# Changing a nanobody against a Bhargavaea phage protein

The surface covered by this binder is a stretch of helices on a phage protein from Bhargavaea, where charged and nonpolar side chains lie close together. Every structure and binding outcome described here was computed, not measured.

Target sequence, possibly one domain of the protein: MNDDVLKKSETNETTYLGESRERIRRKLELLLETIPEGIEKAESGDTEYTAAYLSAIEKIIIAILEEEAIAFERLVTRQE

Starting nanobody: QVQLQESGGGLVQAGGSLRLSCAASGSISSFDYVTWYRQAPGKQREWVATMFEDGQLLYASSVEGRFTLSRDNAKNTVYLQMNSLKPEDTAVYYCNLLSPAFDYWGQGTQVTVSS

In silico complex, binder last:
Amino acid sequence: MNDDVLKKSETNETTYLGESRERIRRKLELLLETIPEGIEKAESGDTEYTAAYLSAIEKIIIAILEEEAIAFERLVTRQE
Amino acid sequence: QVQLQESGGGLVQAGGSLRLSCAASGSISSFDYVTWYRQAPGKQREWVATMFEDGQLLYASSVEGRFTLSRDNAKNTVYLQMNSLKPEDTAVYYCNLLSPAFDYWGQGTQVTVSS
Repeated sequence: MNDDVLKKSETNETTYLGESRERIRRKLELLLETIPEGIEKAESGDTEYTAAYLSAIEKIIIAILEEEAIAFERLVTRQE
Repeated sequence: QVQLQESGGGLVQAGGSLRLSCAASGSISSFDYVTWYRQAPGKQREWVATMFEDGQLLYASSVEGRFTLSRDNAKNTVYLQMNSLKPEDTAVYYCNLLSPAFDYWGQGTQVTVSS
């Protein structure tokens, strides 16, 4: 009856969540690439560049948290 | 589906310049990051530079001061201007577009810097 529709819907959400996790992993990889450069700027005493790297790290973290919030909202909404 | 196409690579002598382009076949007005990576033979992929959606720019220390990111929204294109090129800049350069909805890669463009 509607099992195939429910399975397709569940598969679509699983695909979205899998893709969302992959994007988060990529943002985490970007953090791993930027942190050593930020450490170098901080060790050299370059306050302006250090602040720029901290701002960029903050933006990446916020984007990760926003992605997680969207993914969680889709799970909660689907359970209703 | 959006496709990314890098271009502008080639052979250049040390001290020379190249301008790489990353052109999208669709709109890129909504993205978190446009990132250039490079990969030399036998080495791991290396982060080069990232442009954030708000226009903030970050560069790897190895290229800072020599490479400049820019974009042309009307053409859905991001540019990497590479000046004062060195043999160690030799690599395949890839662009990556990342957003909540998209994770697209180009196929790469070869840059070869001879001494």

Residues are numbered sequentially along each chain, not by an antibody scheme. Each candidate was made from the running best and compared with it.

## Phe102Ile

The starting nanobody could not be placed reliably on the target, so its CDR3 residue Phe102 had no known partners. With isoleucine there, the prediction was essentially unchanged. The placement remained uncertain, and phenylalanine stayed.

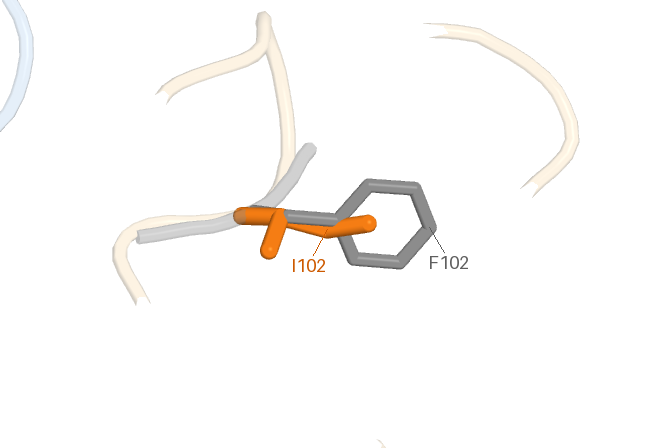
Phe102Ile, with the old side chain gray, the new one orange and no target residue near enough to appear in the blue used for the target. Only one of the repeated predictions is pictured each time, with dashes for its possible hydrogen bonds; a bond that most other predictions lack is treated as absent in the text.

## Tyr33Phe

Tyr33, in CDR1, likewise had no assignable contacts. Removing its hydroxyl improved the modelled interface greatly, and this candidate became the running best. The nanobody now had a defined position, with Phe33 against target Lys27, Leu30, Ile60 and Ala63. This largely nonpolar patch probably suits a bare ring better than one whose hydroxyl needs a hydrogen-bond partner.

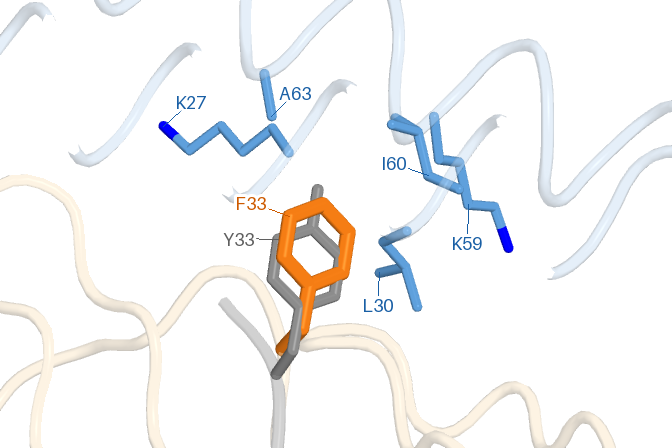
Tyr33Phe with target Lys27, Leu30, Lys59, Ile60 and Ala63.

## Asp54Asn

Asp54, in CDR2, formed a salt bridge with target Lys59. Its neutral counterpart, asparagine, came out behind in the prediction. Asn54 still touched the lysine, but the salt bridge was gone, as were links from binder Asp32 to target Lys27 and binder Gln56 to the target Ala52 backbone. The charge apparently helped hold this loop.

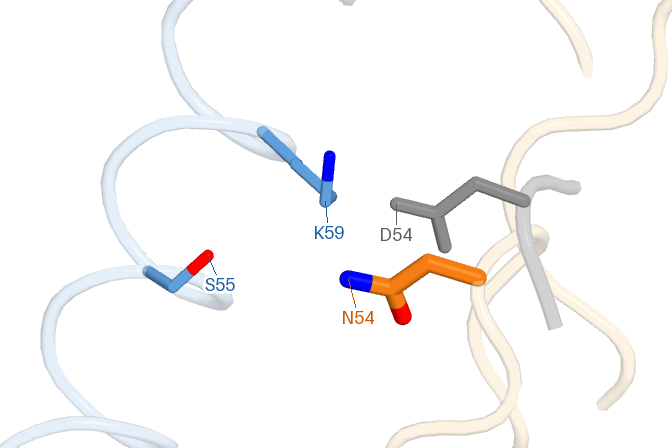
Asp54Asn with target Ser55 and Lys59.

## Ser99Ala

Ser99, in CDR3, only grazed target Arg23. The predicted effect of alanine was negative. It grazed the same arginine, while binder Asp32 lost touch with target Ala63, which does little to explain the result.

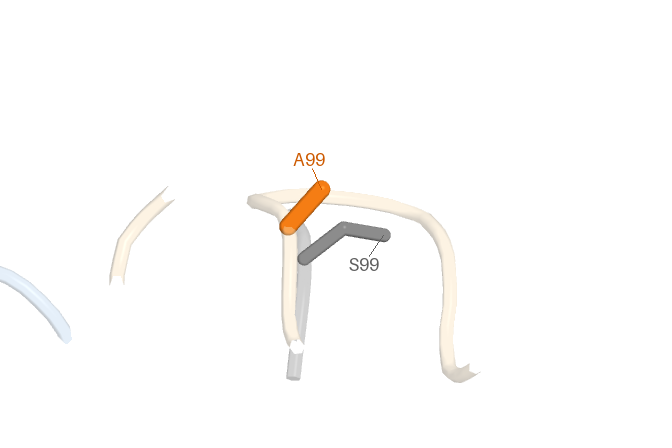
Ser99Ala, with no target residue close enough to be drawn.

## Thr35Trp

Thr35, in CDR1, lay just within reach of target Leu30. With tryptophan in its place, the modelled interface deteriorated. The large ring rested on target Leu30 and Ile60, and binder Arg45 gained a salt bridge to target Glu33, but binder Asp32 lost its bridge to target Lys27. The bulk may have displaced its neighbors, offsetting the added contact.

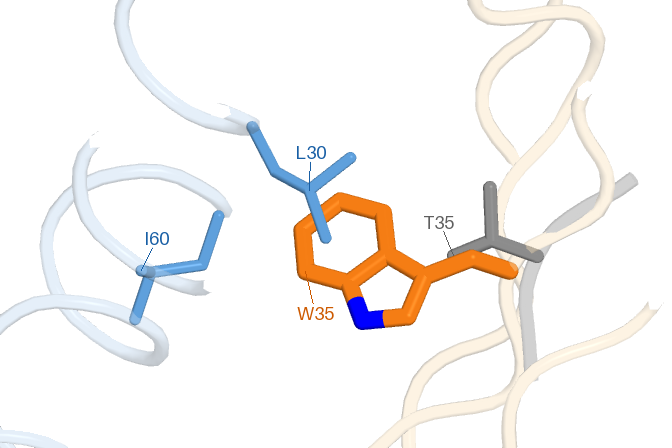
Thr35Trp with target Leu30 and Ile60.

## Thr50Val

Thr50, in CDR2, also brushed target Leu30. Valine, similar in shape but nonpolar, left the prediction about level and was not kept. Its contact was equally faint, and new contacts from binder Leu58 and Tyr59 to target Tyr49 brought no net gain.

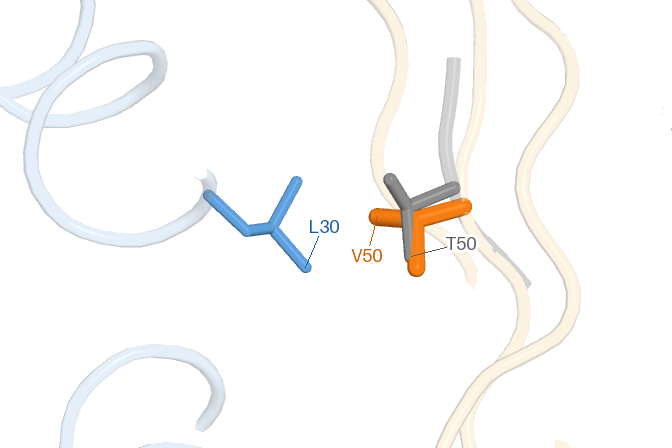
Thr50Val with target Leu30.

## Ala101Ser

The backbone of Ala101, in CDR3, was hydrogen-bonded to target Arg23. Serine made no clear predicted difference, so alanine remained. The bond gave way to a slight touch, suggesting that little depended on it.

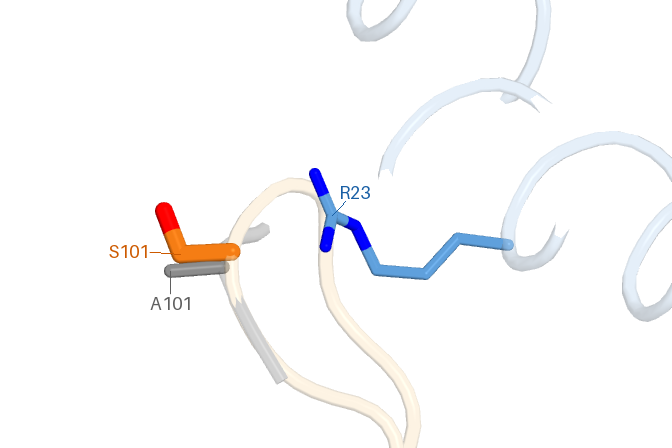
Ala101Ser with target Arg23.

## Phe52Trp

Phe52, in CDR2, lay against target Ala56, Lys59 and Ile60. The tryptophan candidate came out behind in the prediction. It kept those partners, and the binder gained contacts elsewhere, although its Asp32 left target Ala63. The contacts offer no clear cause, but the larger ring may have fitted less well.

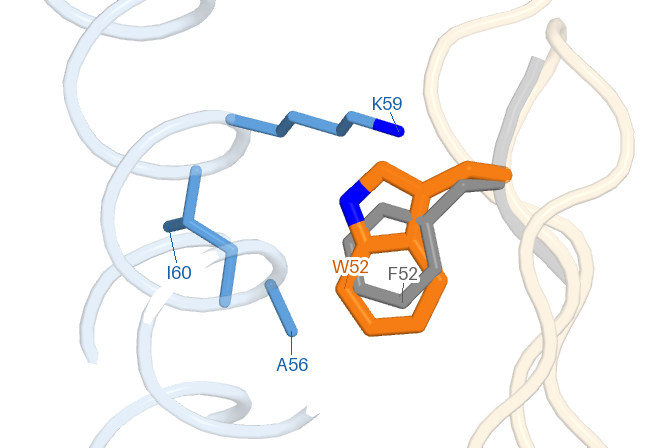
Phe52Trp with target Ala56, Lys59 and Ile60.

## Phe33Asp/Asp54Tyr/Leu98Tyr/Ala101Gln

Binder Phe33 occupied the nonpolar patch, Asp54 paired with target Lys59, and Ala101 bonded to target Arg23. Leu98, in CDR3, skimmed target Arg23, Arg26 and Lys27. Together, the changes had a negative predicted effect.

The nanobody shifted position. Asp33 formed a salt bridge to target Lys27 but lost Ile60 and Ala63, and Tyr54 traded target Lys59 for Ala63. Tyr98 and Gln101 hydrogen-bonded to target Glu22 and Glu19, respectively. The new polar links seemingly did not repay the losses, though no single change can be blamed.

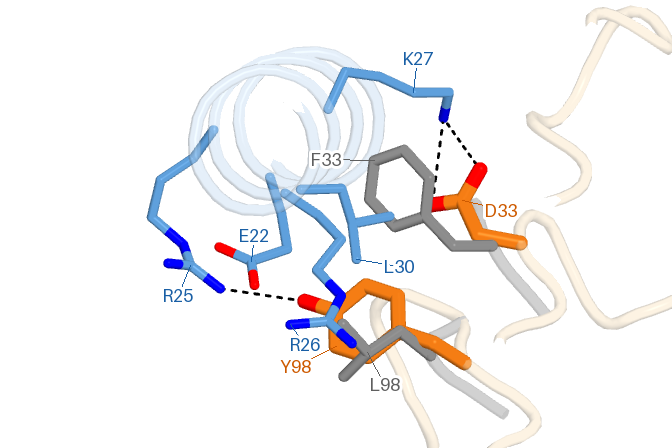
Phe33Asp and Leu98Tyr, with the old binder laid onto the new pose, near target Glu22, Arg25, Arg26, Lys27 and Leu30.

## Leu58Tyr

Leu58, in CDR2, nestled against target Thr34, Tyr53 and Ala56. Tyrosine made the modelled interface deteriorate sharply. The nanobody could no longer be placed reliably, perhaps because a long, rigid ring did not fit the space leucine had filled.

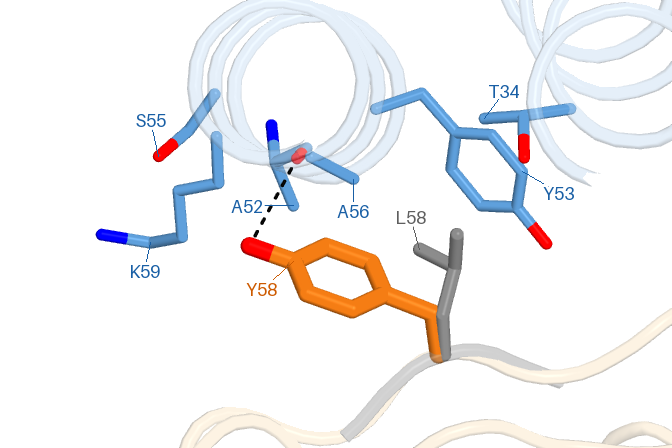
Leu58Tyr with target Thr34, Ala52, Tyr53, Ser55, Ala56 and Lys59.

## Phe52Tyr

This change added a hydroxyl to the binder ring touching target Ala56, Lys59 and Ile60. The predicted effect was negative. Tyr52 lost target Ile60, although the CDR3 backbone gained hydrogen bonds to target Arg23 and Lys27. Like tryptophan, tyrosine is larger and more polar than phenylalanine, and either property may have been unwelcome.

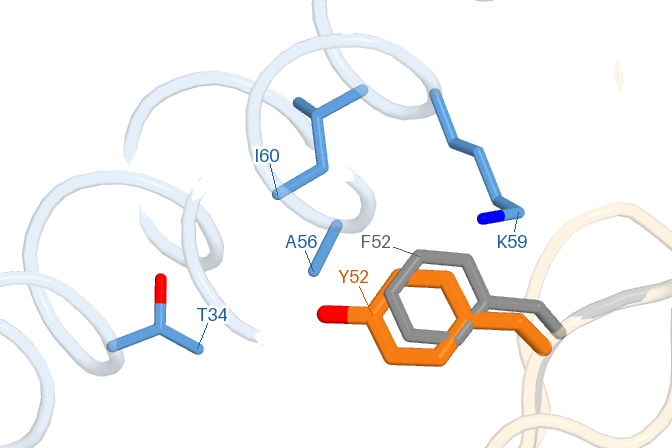
Phe52Tyr with target Thr34, Ala56, Lys59 and Ile60.

## Leu98Glu

Binder Leu98 made only glancing contact with target Arg23, Arg26 and Lys27, all positively charged. Glutamate came out ahead in the prediction and became part of the running best. It lay along Arg23 and formed salt bridges with Arg26 and Lys27. Binder Asp103 also paired with target Arg23, and binder Ala101 reached target Ile70. Matching the cluster's charge probably outweighed losses elsewhere, including the bridge from binder Asp32 to target Lys27.

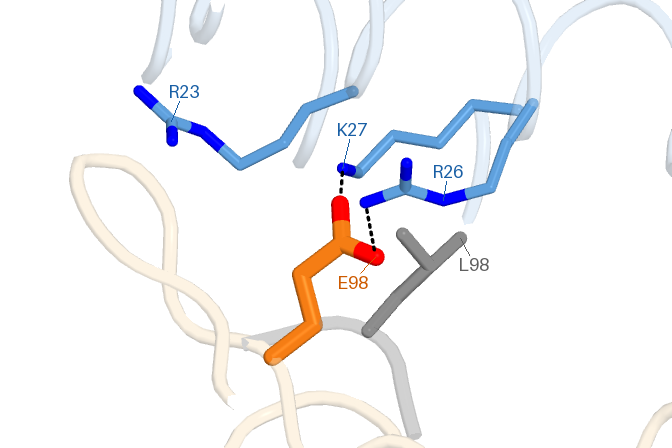
Leu98Glu with target Arg23, Arg26 and Lys27.

## Glu98Thr

Binder Glu98 now bridged to target Arg26 and Lys27. When threonine replaced it, the modelled interface deteriorated. Thr98 scarcely reached Lys27, and the new contacts of binder Ala101 and Asp103 disappeared. A short, neutral side chain presumably could not hold the loop against the cluster.

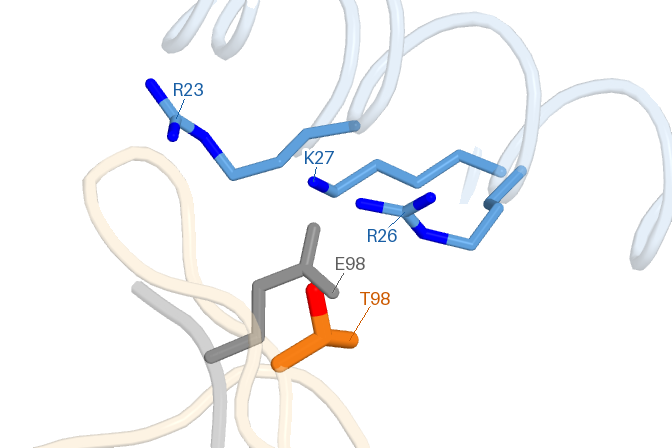
Glu98Thr with target Arg23, Arg26 and Lys27.

## Glu53Lys/Ser99Gly/Pro100Lys/Phe102Tyr

Glu53, in CDR2, had no lasting target contact. In CDR3, Ser99 brushed target Arg23 and Glu67, Pro100 rested on target Glu66, and Phe102 grazed target Arg23. The combination improved the modelled interface and became the running best.

Lys100 stayed against target Glu66 and added a salt bridge to it. Lys53 and Gly99 had no steady partners, and Tyr102 still only grazed the arginine. The new charge pair is a plausible cause, but none of these changes was tried alone.

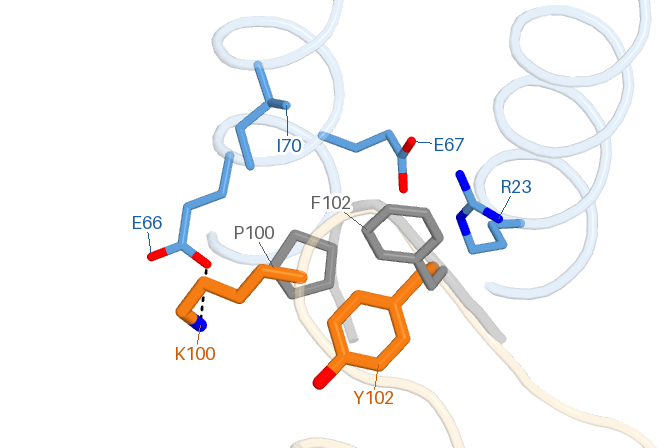
Pro100Lys and Phe102Tyr with target Arg23, Glu66, Glu67 and Ile70.

## Phe52Leu/Asp54Glu/Leu58Met/Tyr102Leu

Binder Phe52 touched target Ala56, Lys59 and Ile60, and Asp54 paired with Lys59. Leu58 lay on target Tyr53 and Ala56, while Tyr102 brushed target Arg23. This candidate came out far behind in the prediction.

Leu52 lost target Ile60, and Glu54 lost the salt bridge despite keeping its charge. Met58 left target Tyr53, reaching Leu30, Thr34 and Ile60 instead, while Leu102 remained peripheral. Binder Gln56 exchanged its hydrogen bonds to target Ala52 and Lys59 for one to Ser55. Conservative changes had apparently upset the fit of CDR2, though their individual shares are unknown.

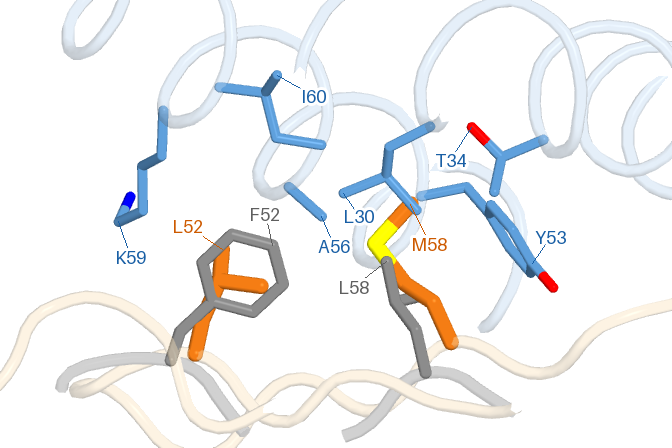
Leu58Met and Phe52Leu with target Leu30, Thr34, Tyr53, Ala56, Lys59 and Ile60.

## Glu98Gln

Binder Glu98 lay along target Arg23 and bridged to Arg26 and Lys27, with the like-charged target Glu67 nearby. Glutamine, nearly the same shape but neutral, had a strongly negative predicted effect. It retained only contact with Arg26, and binder Ala101 and Asp103 lost their links to target Ile70 and Arg23, respectively. Alongside leucine and threonine, this pointed to charge as glutamate's main advantage.

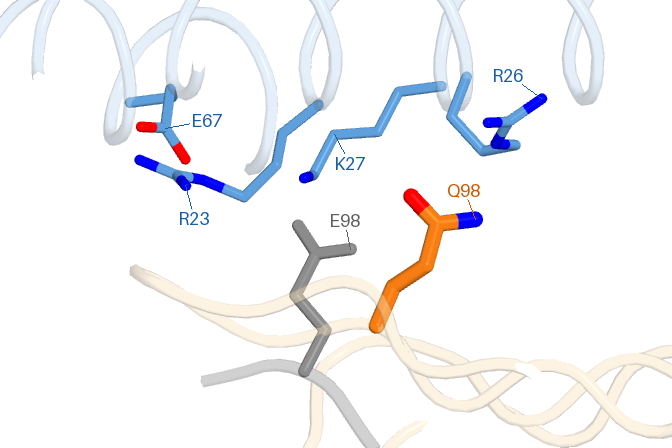
Glu98Gln with target Arg23, Arg26, Lys27 and Glu67.

## What this target wants from a binder

The best design overall carried Tyr33Phe, Leu98Glu and Glu53Lys/Ser99Gly/Pro100Lys/Phe102Tyr. It came out far ahead of the start in the prediction, with moderate confidence in its modelled interface.

Final nanobody: QVQLQESGGGLVQAGGSLRLSCAASGSISSFDFVTWYRQAPGKQREWVATMFKDGQLLYASSVEGRFTLSRDNAKNTVYLQMNSLKPEDTAVYYCNLEGKAYDYWGQGTQVTVSS

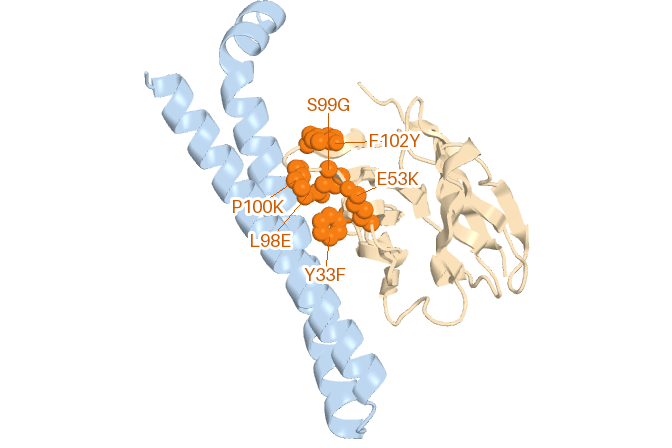
The final complex, with the target pale blue, the binder pale orange and side chains that differ from the start as orange spheres.

The predictions favor nonpolar side chains of the right size over the target patch around Ala56, Ile60 and Ala63: phenylalanine at binder positions 33 and 52, and leucine at 58, next to target Tyr53.

Around that patch, they favor complementary charges. Binder Glu98, supported by Asp103, serves the target's Arg23, Arg26 and Lys27 cluster, and binder Asp54 meets target Lys59. Binder Lys100 pairs with target Glu66, though its benefit was never isolated.

They argue against adding a hydroxyl to the rings at binder positions 33 and 52, putting larger aromatic side chains at 35, 52 or 58, and neutralizing 54 or 98. Extra contacts did not reliably help, so the predictions favor preserving fit and charge pairing over simply touching more of the target.